Substitutions in an antibody Fv against a Streptomyces porphobilinogen deaminase C-terminal domain-containing protein

A helical lysine, with a charged tip available for a salt bridge and a hydrocarbon stem available to aromatic rings, was the most distinctive residue of the site. It lay on a surface of helix, strand and loop in the target, a porphobilinogen deaminase C-terminal domain-containing protein from Streptomyces.

Target sequence: MGDTAVDAHVRAERALLAELHGGCSVPVGAYAQTRPDGSLSLFAQVTSLDGAWRIEGTLSGPMGEPEKLGAALAAELIDQGARSILDAIRGESAVSR

Starting Fv: VH: QVQLQQPGAEVVKPGASVRLSCKASGYDFAFSLMNWVKQRPGQGLEWIGNIAPGFYLLNHNEKFKSKATLTADTSSSTAYMQLSSLTSDDSAVYYCARADVLSRDRSYWGQGTTLTVSS VL: DVQMTQSPASLSVSVGETVTITCRASENIFNQLAWYQQKQGKSPQLLVYAASNLAAGVPSRFSGSGSGTQYSLKINSLQSEDFGSYYCQHNSIYSLTFGSGTKLEIK

The two are predicted to dock like this:
Amino acid sequence: MGDTAVDAHVRAERALLAELHGGCSVPVGAYAQTRPDGSLSLFAQVTSLDGAWRIEGTLSGPMGEPEKLGAALAAELIDQGARSILDAIRGESAVSR
Amino acid sequence: QVQLQQPGAEVVKPGASVRLSCKASGYDFAFSLMNWVKQRPGQGLEWIGNIAPGFYLLNHNEKFKSKATLTADTSSSTAYMQLSSLTSDDSAVYYCARADVLSRDRSYWGQGTTLTVSS
Amino acid sequence: DVQMTQSPASLSVSVGETVTITCRASENIFNQLAWYQQKQGKSPQLLVYAASNLAAGVPSRFSGSGSGTQYSLKINSLQSEDFGSYYCQHNSIYSLTFGSGTKLEIK
């Protein structure tokens, strides 16, 4: 069998964060929920440190494949420019050391 | 090994409909994007739309929204594109192309189906 | 949607020459740009992904560069097998856009 709905939510959110390679201090939000038809919905956003640039998206998929959903939404956020935001955060952190 | 198999040629009459197929193997069909691309003789590549049935995704280039209907059968790993109300402008090579949602470093294309709309 | 403006439309060049093909996006595409090669009668093949990364098996005489809205494909020391058409491409899970193409002909 698979996972409970709560377990699937957590796995989807974690897979998204892992695919973005976000680490602890990056401004990535992720929120999964179960839709009325029993499918899994995942919302996520990536925001620049100054808040001036925000990228967001939503994707749905089957309850039994939460990691695929998370990874796919992360890839879409990258297509929207999330990598540029995250790289800027990492470059800023490296400079301030 | 990723493979996308398309029929080599189809000949149809104006006003008819045709359903083109793309049989996939070697990857997780439901959770990958399948794109359809048109190329008229001597012309460039033109995106028609995509489908990823596992993600409930179905998108069209607006130019083709009333011309093309995209479906997929996950049990047979086959994507379909139906083209309606055919005219000579629909004579072209039609490719299916798989994009990995997670990976941008690979791209897999079928060999294309040559559609001829002949009166 | 993102539009891609590709130039030139065609080039007639000799083996050994260096060629540059350009692609302009209508908005920032954050290096999410690919270059494809299509030889006559064949399906397109990936050369470059994420603006500057060579796909596996692609000769080092090919290189991609650019950022923001401006991107280029460069072919150093052109070989006879490089004849064909070249396309830039931007994609997301919602859409895909090709440049109009560049036909590279060997003199």

Antibody residues are marked HC (heavy chain) or LC (light chain) and numbered sequentially along each chain; unmarked residues belong to the target. All structures and outcomes were computed, and remain plausible predictions that no experiment has checked.

Initially, the HC loops covered target K68, its helix and the neighbouring strand, while the LC loops met the acidic stretch around E76 and D79. Each mutant was made from, and compared with, the current lead, beginning with the starting Fv.

(1) HC V101I with LC N91H was predicted to strengthen binding. In CDR-H3, isoleucine rested against target A72 as valine had, and its extra carbon may have fitted better over that small side chain. In CDR-L3, histidine only grazed D79, like the asparagine before it. The contacts did not clearly explain the gain, and both substitutions were carried forward.

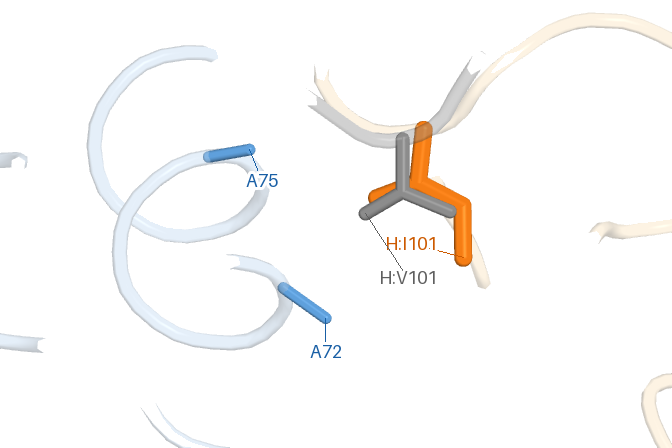
HC V101I near target A72 and A75, with the old side chain in gray, the new one in orange and target residues in blue. These views use one predicted model apiece and draw its polar contacts as dashes; the description keeps to bonds found in a majority of the models.

(2) HC G54T and HC F55I, both in CDR-H2, were predicted to destabilize the complex severely. The glycine had lightly touched target S60, G61 and P62, while the phenylalanine lay against L59, K68, L69 and A72. The mutant could not be placed reliably. Threonine may have crowded the strand, and isoleucine may have covered too little of the hydrophobic patch.

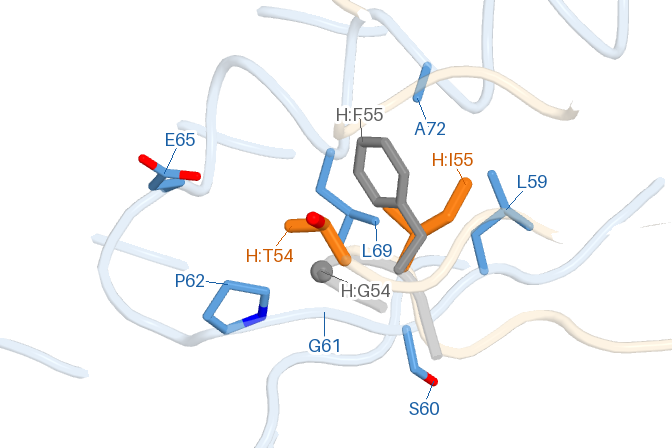
HC G54T and HC F55I, with target residues including L59, G61, L69 and A72.

(3) Combining HC I101P with LC Y94M was predicted to be highly damaging. The isoleucine had contacted target A72 and the CDR-L3 tyrosine had leaned on E76, but no dependable pose emerged for their replacements. Proline restricts the backbone and could have reshaped CDR-H3, although its effect was inseparable from that of the methionine.

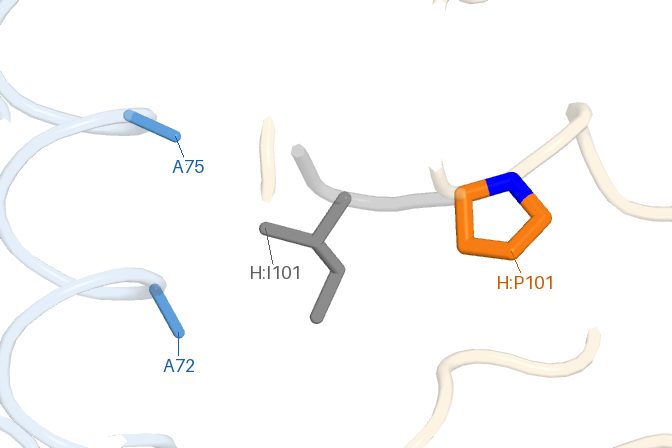
HC I101P superimposed on the earlier design's pose, beside target A72 and A75.

(4) A large weakening of binding was predicted for HC F31L with HC F55V. The original rings had flanked target K68, with HC F31 of CDR-H1 also covering P62 and E65. The mutant's orientation was uncertain; smaller, branched side chains plausibly failed to replace these broad aromatic surfaces.

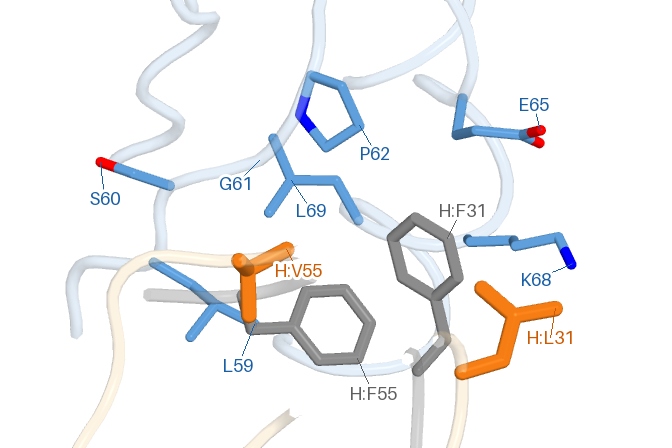
HC F31L and HC F55V overlaid on the earlier pose, near target L59, P62, E65 and K68.

(5) HC F31R with LC S92A was predicted to be strongly deleterious. The phenylalanine had lain against target P62, E65 and K68, whereas the CDR-L3 serine had only brushed E76 and D79. Arginine might in principle pair with E65, but would also bring positive charge close to K68. No reliable pose was available to settle this.

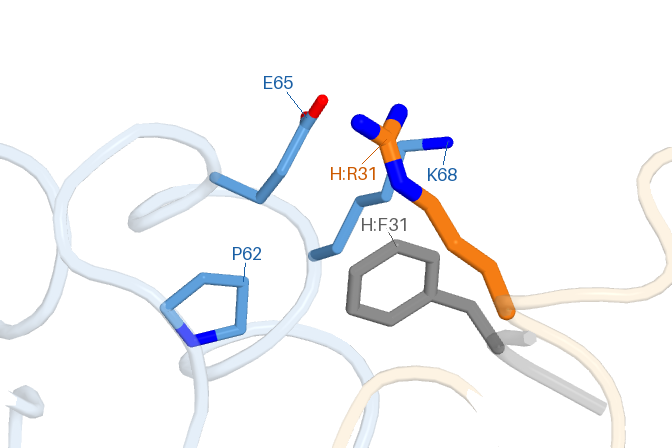
HC F31R laid onto the earlier pose, with target P62, E65 and K68.

(6) The mutant carrying HC F55Y and LC F30D was predicted to weaken binding greatly, and its placement was unresolved. Tyrosine added a hydroxyl to the ring that had faced target L59 and L69. In CDR-L1, aspartate replaced a ring that had covered Q80, G81 and S84, and its charge may have been unwelcome near the acidic end of the helix.

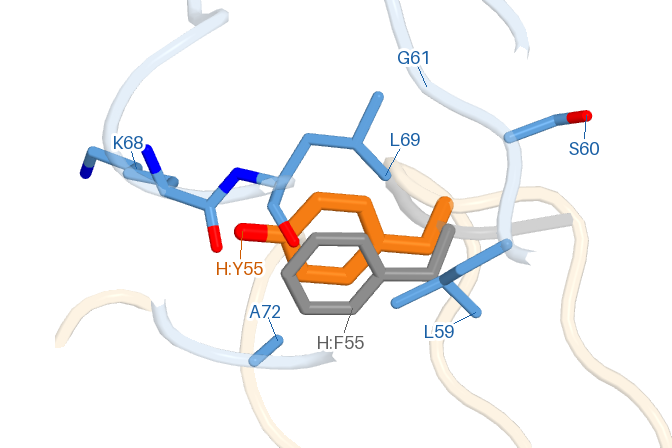
HC F55Y superimposed on the earlier pose, among target L59, K68, L69 and A72.

(7) HC Y56W together with HC R104S was predicted to destabilize the complex greatly. The CDR-H2 tyrosine had lain across target S39, S60 and G61, and the CDR-H3 arginine had formed a salt bridge with D79. New contacts could not be assigned, but serine could not supply that charge, and tryptophan may have been too bulky for the strand surface.

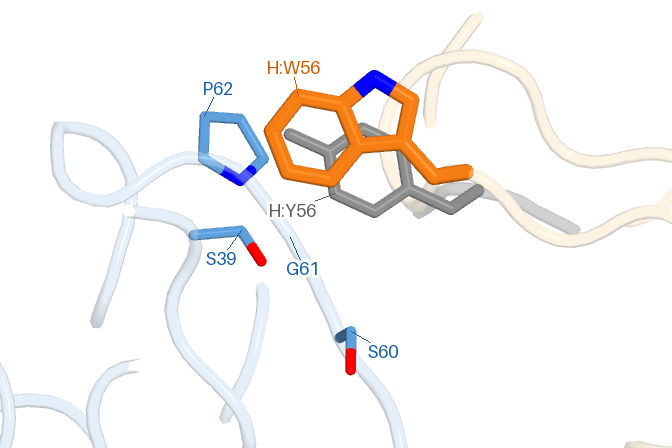
HC Y56W beside target S39, S60, G61 and P62.

(8) Pairing HC L102K with LC Y94L was predicted to be very damaging and gave no trustworthy pose. In CDR-H3, a charged side chain replaced the leucine that had made nonpolar contact with target A71. In CDR-L3, the ring beside E76 gave way to a leucine with no polar group to offer the carboxylate. Either change could have been responsible.

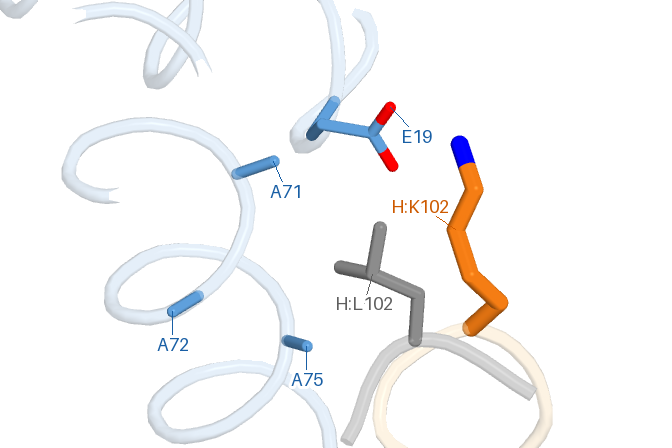
HC L102K with target E19, A71, A72 and A75.

(9) HC F55Y with LC Y94R was predicted to be strongly deleterious. The new tyrosine kept the phenylalanine's packing and hydrogen-bonded to the target K68 backbone, while the arginine added a salt bridge to the existing E76 contact. Elsewhere, LC H90 gained a hydrogen bond to D79, but HC I101 moved from A72 to A75, HC L102 left A71, and HC R104 exchanged D79 for E19. This rearrangement of CDR-H3 contacts may have outweighed the new polar bonds.

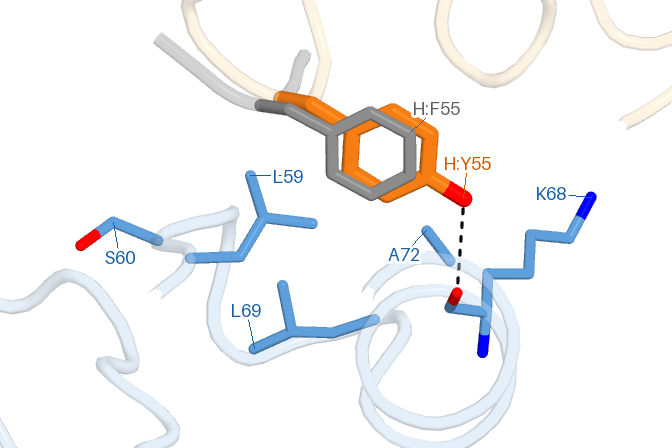
HC F55Y with target L59, S60, K68, L69 and A72.

(10) Severe destabilization of the complex was predicted for HC G54N with HC Y56L. Both original residues had faced target S60 and G61, and the mutant had no well-defined pose. Such small target residues allow a close approach, which probably suited glycine and a flat ring better than asparagine and a branched leucine.

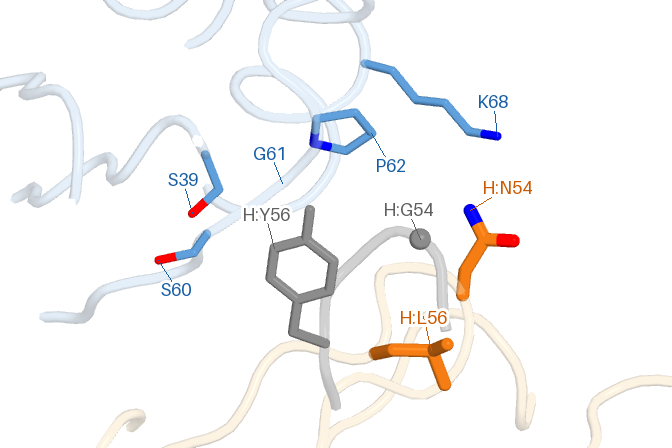
HC G54N and HC Y56L near target S39, S60, G61 and P62.

(11) HC F31N and HC G54Q were predicted to weaken binding sharply. Asparagine removed the aromatic cover from target P62, E65 and K68, and glutamine added a long side chain where glycine had skimmed the strand. Lost packing and crowding were both plausible, although the mutant could not be positioned with confidence.

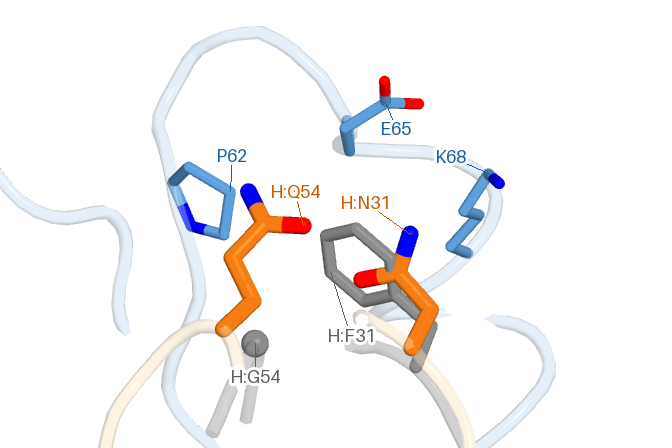
HC F31N and HC G54Q overlaid on the earlier pose, with target P62, E65 and K68.

(12) HC D28S with LC Q32Y was predicted to be highly damaging, leaving the pose undetermined. The CDR-H1 aspartate had formed a salt bridge with target K68, which neutral serine could not reproduce. The CDR-L1 glutamine had rested on D79, where a larger tyrosine may have fitted poorly.

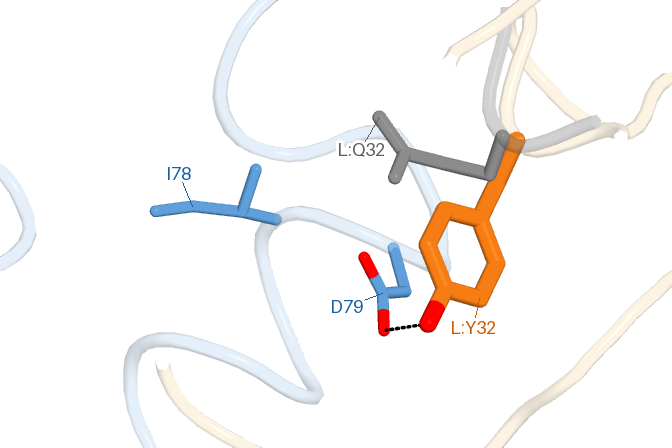
LC Q32Y beside target I78 and D79.

(13) LC S92K and LC Y94R were predicted to stabilize the complex. Lysine lay against target D79, which serine had scarcely reached. Arginine kept the E76 packing, adding a salt bridge to it and a hydrogen bond to the T58 backbone. Between them, LC I93 gained contact with A75 and switched its backbone hydrogen bond from E76 to D79, while packing of LC F30 on S84 and LC Q32 on D79 was lost. Positive charge probably complemented this acidic stretch, and both substitutions entered the current lead. The contrast with mutant 9, which shared LC Y94R, cast suspicion on HC F55Y without isolating it.

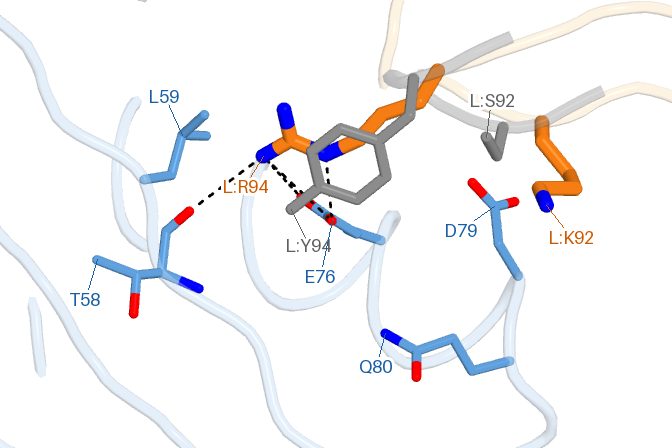
LC S92K and LC Y94R with target T58, L59, E76, D79 and Q80.

(14) HC F31Y with HC R104F was predicted to be strongly deleterious. Tyrosine preserved the contacts with target P62, E65 and K68, but the new phenylalanine gave up the D79 salt bridge and found no consistent partner. Loss of that charge pair was the most visible candidate for the decline.

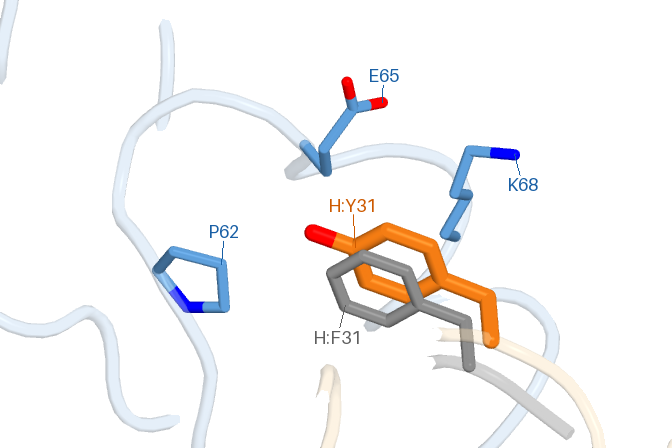
HC F31Y against target P62, E65 and K68.

(15) HC F31Y, this time with LC Q32R, was predicted to weaken binding, though less severely than mutant 14. Tyrosine again kept the ring's contacts, and arginine settled against target D79, whereas glutamine had only grazed I78 and D79. These contacts did not explain the loss.

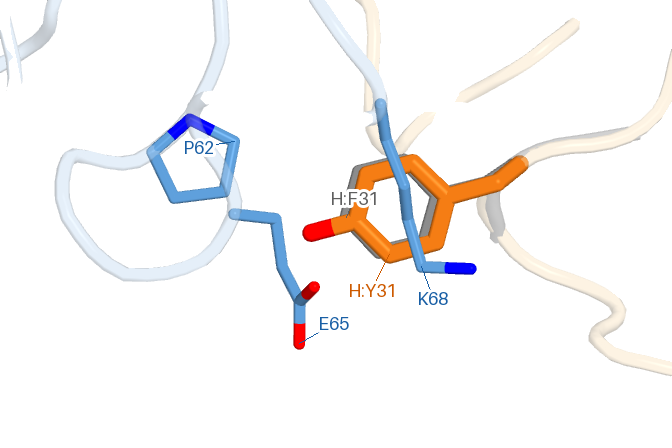
Target P62, E65 and K68 around the HC F31Y substitution.

(16) For HC F55Y with HC L102Y, the prediction was a greatly destabilized complex. HC Y55 retained the contacts with target L59, K68, L69 and A72. HC L102 had touched E19 and A71; its replacement met A71 and A72 and hydrogen-bonded to the K68 backbone. The pose shifted, suggesting that the larger side chains did not fit the existing arrangement.

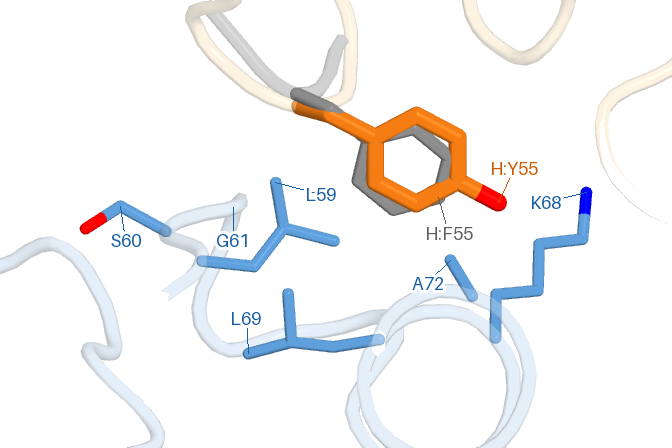
HC F55Y amid target residues including L59, K68, L69 and A72.

(17) HC Y56V and HC L57Y were predicted to be very damaging. Valine lost the original ring's hold on target S39, S60 and G61. Next to it in CDR-H2, the new tyrosine kept the leucine's L59 contact and also touched and hydrogen-bonded to E76. LC R94 lost its E76 packing and its bond to the T58 backbone, possibly through competition for the same space.

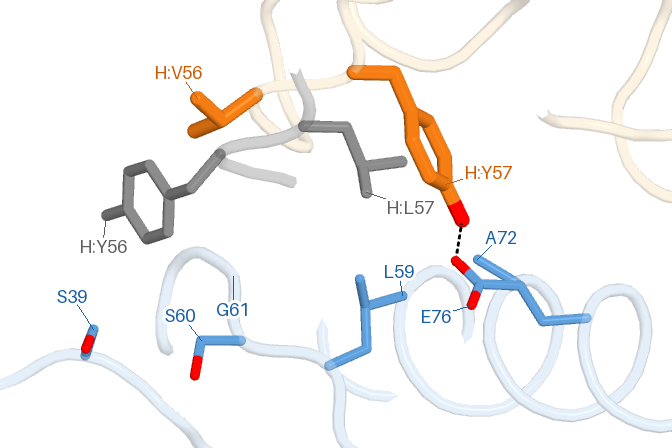
HC Y56V and HC L57Y near target S39, L59, S60, G61 and E76.

(18) HC F31W with HC L57A was predicted to weaken binding greatly, and no credible pose was obtained. Tryptophan enlarged the ring that had fitted against target P62, E65 and K68, while alanine was probably too short to maintain the leucine's contact with L59.

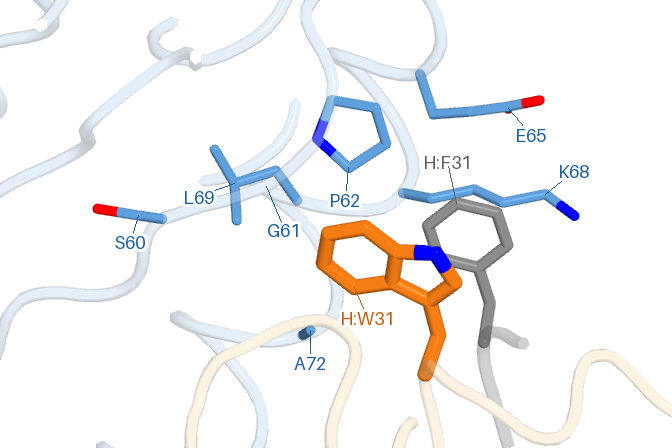
HC F31W with target residues including P62, E65, K68 and L69.

Mutant 13 was the best design overall, carrying HC V101I, LC N91H, LC S92K and LC Y94R. Together these were predicted to be highly advantageous relative to the starting Fv, and the interface was modelled with confidence.

Final Fv: VH: QVQLQQPGAEVVKPGASVRLSCKASGYDFAFSLMNWVKQRPGQGLEWIGNIAPGFYLLNHNEKFKSKATLTADTSSSTAYMQLSSLTSDDSAVYYCARADILSRDRSYWGQGTTLTVSS VL: DVQMTQSPASLSVSVGETVTITCRASENIFNQLAWYQQKQGKSPQLLVYAASNLAAGVPSRFSGSGSGTQYSLKINSLQSEDFGSYYCQHHKIRSLTFGSGTKLEIK

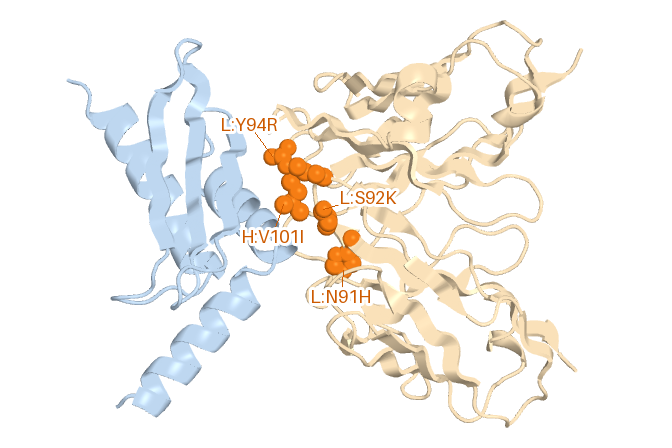
The whole final complex, with the target in pale blue, the Fv in pale orange and side chains that differ from the start as orange spheres.

The predictions favored a binder with closely fitted nonpolar residues around target K68 and the adjacent strand. These were phenylalanines at HC 31 and HC 55, supported by glycine at HC 54, tyrosine at HC 56 over S60 and G61, and leucine at HC 57 against L59. Aspartate at HC 28 matched the charge of K68, and aliphatic HC I101 and HC L102 covered A72 and A71. At the acidic end of the helix, the predictions favored long, positive side chains: HC R104 and LC K92 at D79, and LC R94 at E76. LC I93 and the ring of LC F30 supplied the surrounding packing.

Because substitutions came in pairs, preferences at single positions remained inferences. The predictions disfavored mutants that replaced either HC phenylalanine, even with tyrosine, added a side chain at HC 54, altered HC Y56, HC L57 or HC L102, or removed the salt bridges to K68 or D79. Positive charge near D79 was not sufficient in itself, and extra hydrogen bonds brought no predicted net benefit when the pose shifted or CDR-H3 was drawn away from its partners.